The target, a HEAT repeat protein from Sediminitomix flava, has this sequence: MILSTHSNAQNDSIVLEIIEYDVDAEEFQIDRENMKATGLVGFGCSYDGMSSDEVMSLENLIWDKRFNEIALLLNSKNTANRFLSVITIEKLIEEGLYSANESELETIEDNYKSNLYTNTCSGCTFFEKASLQELLNSDNEHLIRRQAILWLKQRINRKFIRSVKKNRK

The starting design, an 83-residue minibinder, has this one: MFFFLFYFLELLAQGLKEEDFKKARKEANIVELELIFEEDGLFEYKAYFKDPDDGEEYPVALIYYDEEDDLFLPFGYYGYEKR

Predicted complex (target, then binder):
Amino acid sequence: MILSTHSNAQNDSIVLEIIEYDVDAEEFQIDRENMKATGLVGFGCSYDGMSSDEVMSLENLIWDKRFNEIALLLNSKNTANRFLSVITIEKLIEEGLYSANESELETIEDNYKSNLYTNTCSGCTFFEKASLQELLNSDNEHLIRRQAILWLKQRINRKFIRSVKKNRK
Amino acid sequence: MFFFLFYFLELLAQGLKEEDFKKARKEANIVELELIFEEDGLFEYKAYFKDPDDGEEYPVALIYYDEEDDLFLPFGYYGYEKR
Repeated sequence: MILSTHSNAQNDSIVLEIIEYDVDAEEFQIDRENMKATGLVGFGCSYDGMSSDEVMSLENLIWDKRFNEIALLLNSKNTANRFLSVITIEKLIEEGLYSANESELETIEDNYKSNLYTNTCSGCTFFEKASLQELLNSDNEHLIRRQAILWLKQRINRKFIRSVKKNRK
Repeated sequence: MFFFLFYFLELLAQGLKEEDFKKARKEANIVELELIFEEDGLFEYKAYFKDPDDGEEYPVALIYYDEEDDLFLPFGYYGYEKR
């Protein structure tokens, strides 16, 4: 962080013009973003690399095998939870670990068409808002969707799958 | 010095094919990838930077590599703490 402020001869040469422009643009963007998106989808954000609260909470639900509670998040007012629960429930269905009822399947389909927005982040510099429709329909073309696919592959791996099925005797 | 580390992290955040990852890693002095998890062509690494100023190694990122898509992606970044 300090080094980014030290390394910029280019910054020095354009600082006066940028200061005037940045103040107005920054203030306007912050207000609009806060009013339009809920939640945060991040698998490693800021300088300490932590996942967003929503990702960490959903990881705990997966680890504890509380799949019906993940399914309740399909209807969450928090858009990040909607995204994360949709992709997780779909993975659980694919692996034979969860059987969604008709209402849950309809809700998943509705989320694929939704214009609700969430904040997303990756690392220190990638921050943007994305709609459910955009994230869910992008497969591995959107950075956050690609990260989510790998995250699920790691969290719902073969060892985990065997553990769930063994406990169902 | 930290320019290449910052640049490496910025590139990684967008995803890197193996060829580009190797080049960026070398330029950023990422001296070790510690394997944390491996299954079905998905690898998770803890990446260590060697600071030329003090010679110490610092963890700087958790990185996924997906062999099927030939793509390195970040899973998390670390603060600048000594190994």

The site centers on a helical stretch of the target, where hydrophobic Leu150 and Trp151 sit among Arg146, Lys153, Gln154 and Arg158. Neighboring parts of the target supply Phe43 to Gly49 and Ser122 to Phe126. The binder meets this surface mainly with its strands and loops. All structures here are computed rather than measured, so every effect on binding is a prediction.

Is the target predicted to be bound less tightly after A13T? Yes, less tightly. Ala13, in the binder's first helix, only grazes the target's Ser122 and Leu143, and with threonine there the mutant cannot be placed reliably on the target. Threonine is larger and branches next to the backbone, which may crowd this spot or strain the helix. The starting design remains the parent sequence.

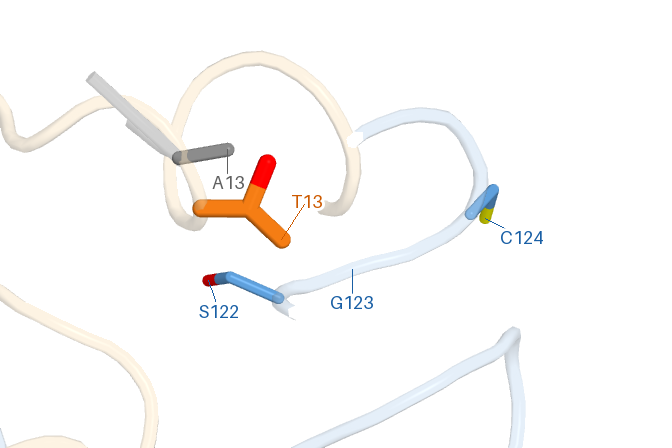
A13T near the target's Ser122, Gly123 and Cys124, with the old side chain in gray, the new one in orange and target residues in blue. Dashes in these pictures mark polar contacts in a single prediction; the text counts only contacts that most of the models share.

Is D69M expected to make this binder stickier to the target? Yes, far stickier. Asp69, in a binder loop, makes only glancing contact with the target's Asn140, whereas methionine lies against Arg146, Ile149 and Leu150. A flexible, nonpolar side chain probably suits these aliphatic residues and the hydrocarbon stem of the arginine better than a short, charged one. This mutant becomes the parent sequence.

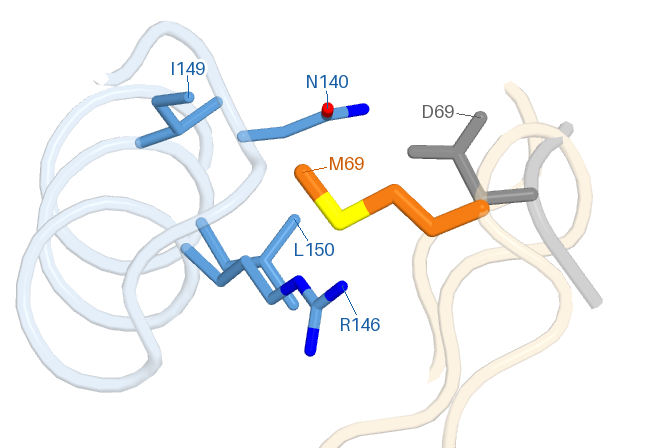
D69M with the target's Asn140, Arg146, Ile149 and Leu150.

Does F75M compromise predicted recognition of the target? No, recognition improves. In the parent sequence, Phe75 on the binder's fourth strand touches the target's Phe43, Gln147, Leu150 and Trp151. Methionine keeps only Phe43 and Gln147, so the contacts do not explain the gain, though a pliable chain may settle here more easily than a rigid ring. Met75 joins Met69 in the parent sequence.

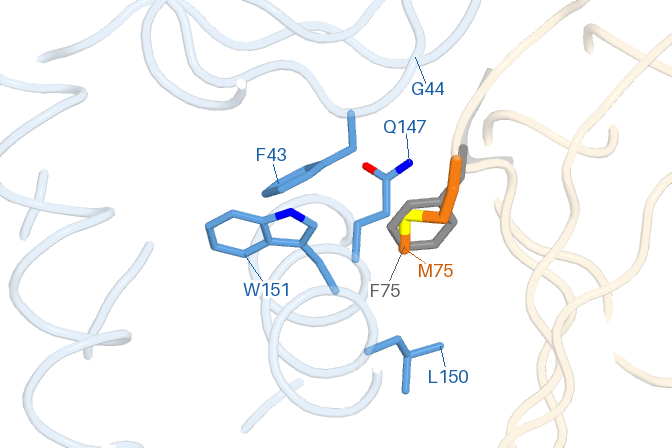
F75M among the target's Phe43, Gly44, Gln147, Leu150 and Trp151.

Will modeled binding be less tight after L73I? Yes, less tight. Leu73, also on the fourth strand, rests against the target's Arg146 and Gln147. Isoleucine keeps both and adds Leu150, and the binder's Met69 picks up Asn140, but the backbone hydrogen bond that the parent's Ala13 makes to the target's Ser122 disappears. The different branching may seat the binder a little differently, at a cost the added contacts do not repay. Leu73 stays.

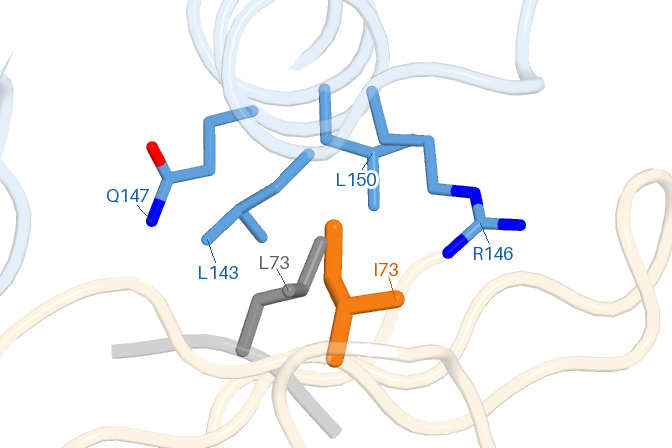
L73I beside the target's Leu143, Arg146, Gln147 and Leu150.

Does L42I make the binder stickier in the prediction? No, far less sticky. From the binder's second strand, Leu42 reaches the target's Leu150, Lys153 and Gln154, and isoleucine loses Gln154. Elsewhere, the binder's Met69 leaves the target's Ile149 and Leu150, and the bond from Ala13 to the target's Ser122 breaks. Moving the branch closer to the backbone seems to disturb the fit well beyond this position, and the change is dropped.

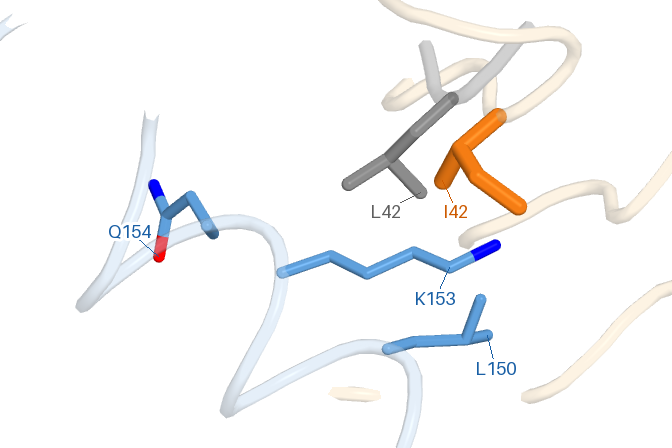
L42I facing the target's Leu150, Lys153 and Gln154.

Is A13L predicted to compromise recognition of the target? Yes, recognition suffers. Leucine reaches the target's Phe126 and Leu143, but alanine's backbone hydrogen bond to Ser122 is gone and the binder shifts. Its Gln14 gains a backbone hydrogen bond to the target's Arg146, while its Leu73 and Tyr77 lose touch with Gln147 and Gly44, respectively. The extra bulk apparently fits only by displacing the binder, so alanine is kept.

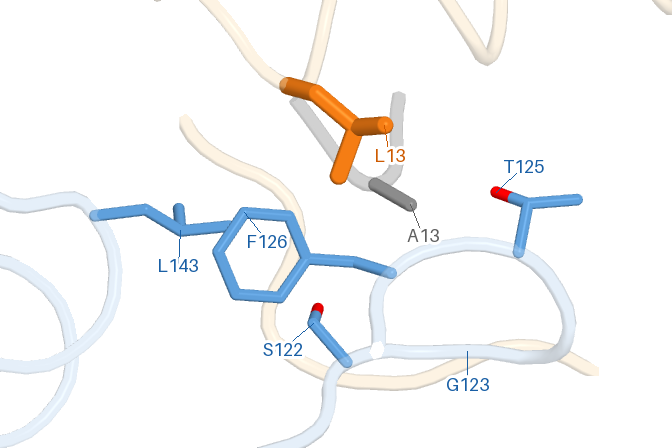
A13L with the target's Ser122, Gly123, Thr125, Phe126 and Leu143.

Should we expect the target to be bound less tightly after E39K? Yes, much less tightly. Glu39, on the binder's first strand, lies along the target's Asn157 and Arg158 and hydrogen-bonds to the backbone of Arg158. The lysine mutant yields no trustworthy bound structure. Reversing the charge puts a positive group near a positive stretch of the target, so repulsion and loss of the hydrogen bond are likely causes. Glu39 remains.

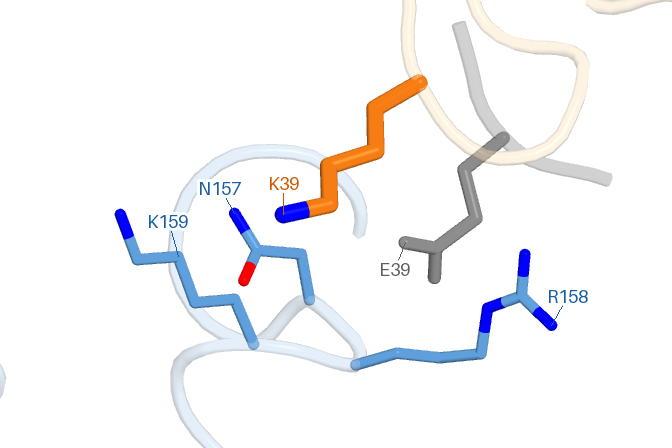
E39K near the target's Asn157, Arg158 and Lys159.

Is the binder computed to be stickier with Y77A? No, less sticky. Tyr77, on the fourth strand, covers the target's Gly44, Gly49 and Gly123 and forms a backbone-to-backbone hydrogen bond with Gly49. Alanine preserves that bond but gives up the packing. The binder's Glu10 gains hydrogen bonds to the backbone of the target's Cys124 and Thr125, without making up the loss. Glycines leave backbone exposed, which a broad ring can presumably cover better than a methyl group. Tyr77 is retained.

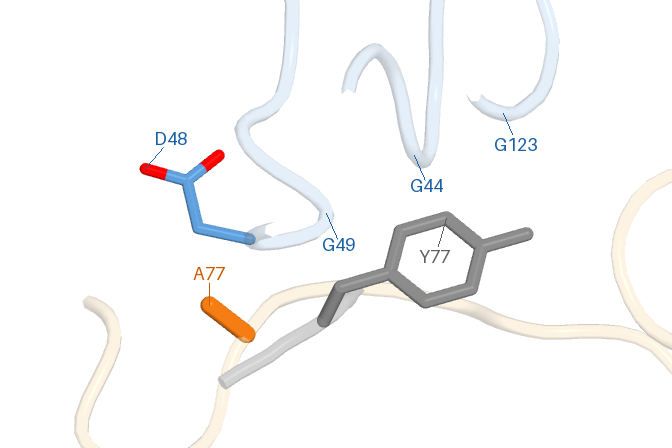
Y77A with the target's Gly44, Asp48, Gly49 and Gly123.

Do E44W and D66Q together compromise predicted recognition? Yes, severely. Glu44, on the binder's second strand, hydrogen-bonds to the target's Gln154, while Asp66, on the third, touches Leu150 and forms a salt bridge with Lys153. The double mutant cannot be positioned with confidence. It replaces a polar partner with a bulky ring and removes negative charge near a basic surface. Either change, or both, could be responsible, and neither is kept.

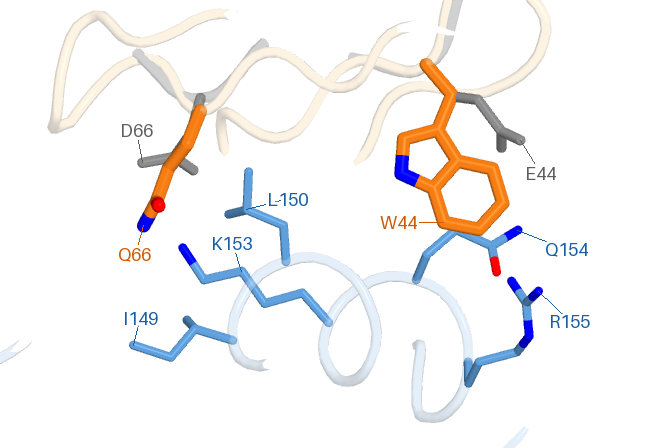
E44W and D66Q, with the mutant laid onto the parent's pose, beside the target's Ile149, Leu150, Lys153, Gln154 and Arg155.

Is the target predicted to be held less tightly after E10N? No, about equally tightly. Glu10, in the binder's first helix, leans on the target's Thr125, and the shorter, neutral asparagine does the same. This contact seems not to need a negative charge. With no gain, the parent sequence is unchanged.

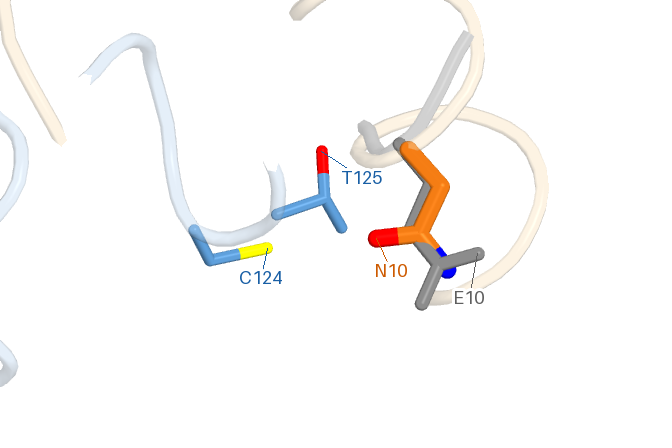
E10N next to the target's Cys124 and Thr125.

Is Y64F expected to make this binder stickier? No, about equally sticky. Tyr64, on the binder's third strand, sits against the target's Leu150 and Gln154, and phenylalanine keeps both contacts. The ring appears to do the work, with little help from the hydroxyl. The parent sequence keeps its tyrosine.

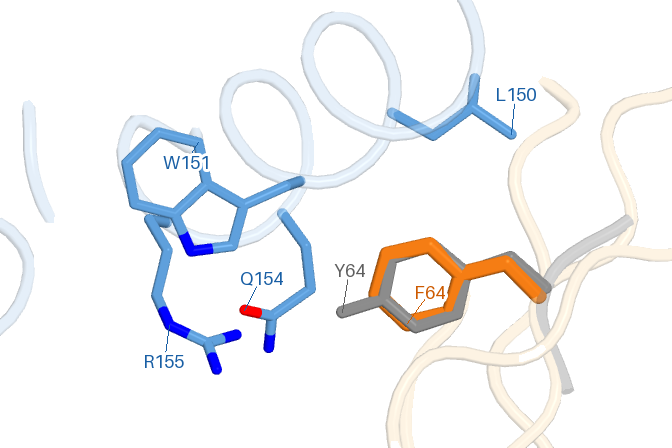
Y64F with the target's Leu150, Trp151, Gln154 and Arg155.

Does L42M compromise modeled recognition of the target? No, recognition is essentially unaffected. Methionine gives up leucine's contact with the target's Leu150 but holds Lys153 and Gln154. Unlike isoleucine, it has no branch next to the backbone and still reaches Gln154, which may be why it is tolerated. Leu42 stays in place.

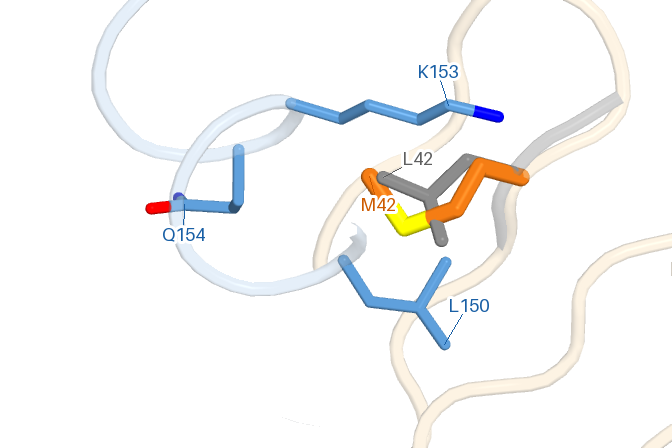
L42M against the target's Leu150, Lys153 and Gln154.

Will the predicted grip on the target be looser after A13M? Yes, looser. Methionine only skims the target's Ser122, Thr125, Phe126 and Leu143, and the backbone hydrogen bond to Ser122 is lost. The binder's Gln14 and Gly79 gain backbone hydrogen bonds to the target's Arg146 and Tyr47, respectively, but its Leu73 leaves Gln147. Threonine, leucine and methionine all fare worse than alanine, suggesting that this spot needs a small residue. The change is discarded.

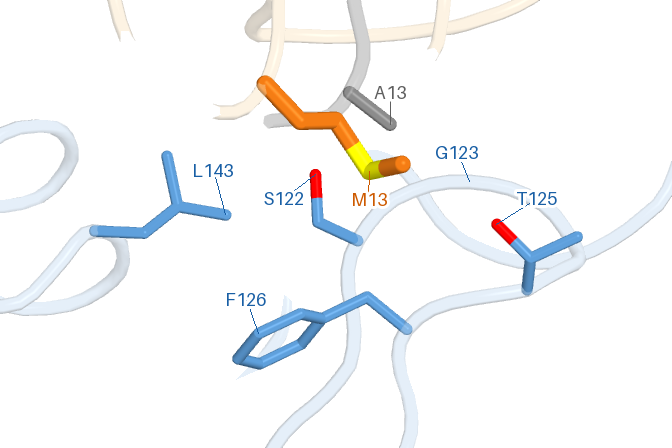
A13M with the target's Ser122, Gly123, Thr125, Phe126 and Leu143.

Does L73Q make the modeled binder stickier? No, far less sticky. Glutamine keeps leucine's contact with the target's Arg146 but trades Gln147 for Leu150, and the binder's Gln14 gains a backbone hydrogen bond to Arg146. Placing a polar amide against a largely nonpolar patch is probably costly. Together with the milder loss for isoleucine, this suggests that both hydrophobicity and shape matter here. The parent sequence keeps Leu73.

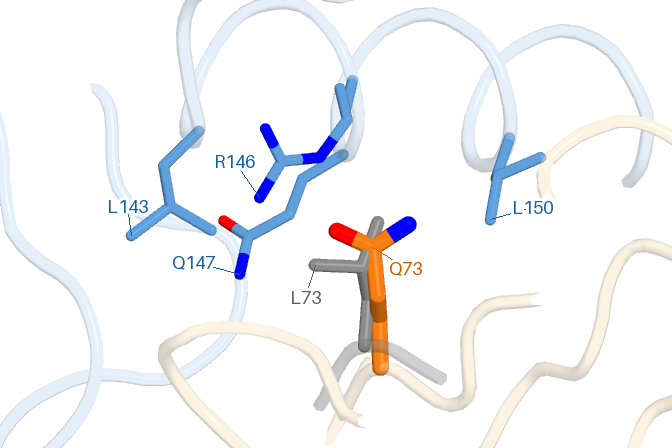
L73Q beside the target's Leu143, Arg146, Gln147 and Leu150.

Are E10N and P74L together predicted to compromise recognition? No, recognition improves. Where Glu10 simply touches the target's Thr125, Asn10 now hydrogen-bonds to it and contacts Phe126. On the fourth strand, Leu74 keeps proline's backbone hydrogen bond to the target's Gln147. The binder's Ala13 also reaches Phe126, and its Tyr77 adds contact with the target's Cys45 and a hydrogen bond to the backbone of Ser46.

Because E10N alone makes little difference, the gain seems to need P74L, either by itself or in partnership with Asn10; P74L is not tested alone. Replacing proline may let the strand relax and seat its neighbors better. Both changes enter the parent sequence.

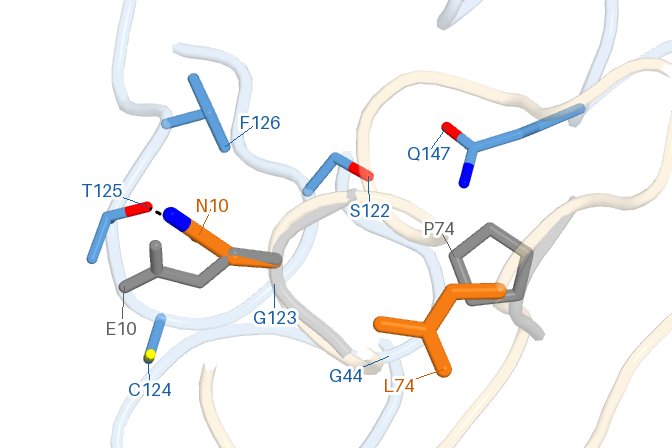
E10N and P74L with the target's Gly44, Ser122 to Phe126, and Gln147.

In this new parent sequence, is the target expected to be bound less tightly after E39K? Yes, much less tightly. Glu39 still lies against the target's Asn157 and Arg158 and bonds to the arginine's backbone, and lysine again leaves the binder without a dependable placement. The gains elsewhere do not appear to offset a positive charge here, so glutamate is kept.

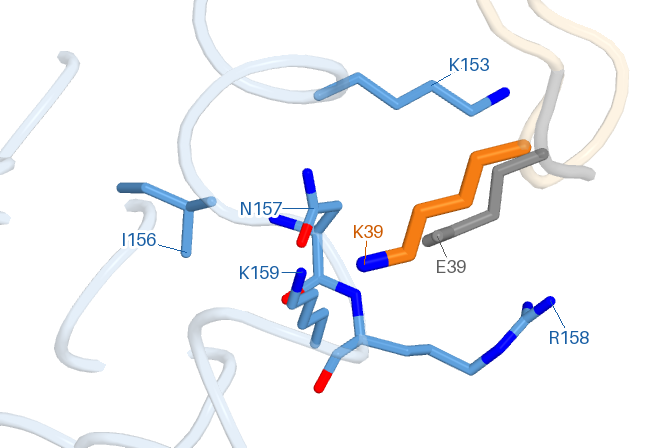
E39K, with the mutant laid onto the parent's pose, near the target's Lys153, Ile156, Asn157, Arg158 and Lys159.

The best design overall carries E10N, D69M, P74L and F75M. It is predicted to bind far better than the starting design, with a confidently modeled interface, and its sequence is: MFFFLFYFLNLLAQGLKEEDFKKARKEANIVELELIFEEDGLFEYKAYFKDPDDGEEYPVALIYYDEEMDLFLLMGYYGYEKR

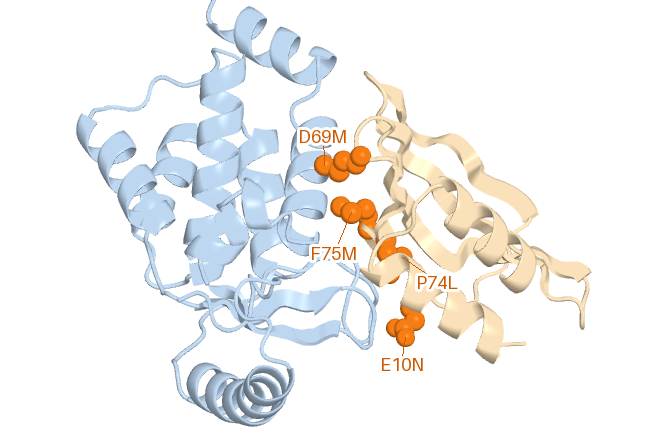
The whole final complex, with the target in pale blue, the binder in pale orange and the side chains that differ from the start as orange spheres.

For this target, the predictions favor nonpolar side chains of the right shape along the helix bearing Arg146, Gln147 and Leu150. On the binder, that means methionine at 69 and 75, leucine at 73, leucine or methionine at 42, and tyrosine or phenylalanine at 64. They also favor keeping the binder's acidic Glu39, Asp40, Glu44 and Asp66 opposite the target's Lys153, Gln154 and Arg158, although Asp40 is never varied and Glu44 and Asp66 are changed only as a pair.

Toward the target's loops, the modeled interface relies on the ring of the binder's Tyr77 over the glycines and on a small Ala13 whose backbone can bond to Ser122, and it benefits from Asn10 paired with Leu74. The predictions argue against larger residues at 13, lysine at 39, isoleucine at 42 or 73, glutamine at 73 and trimming 77 to alanine. A new local contact is a poor guide by itself, since several mutants gain one while losing others across the interface.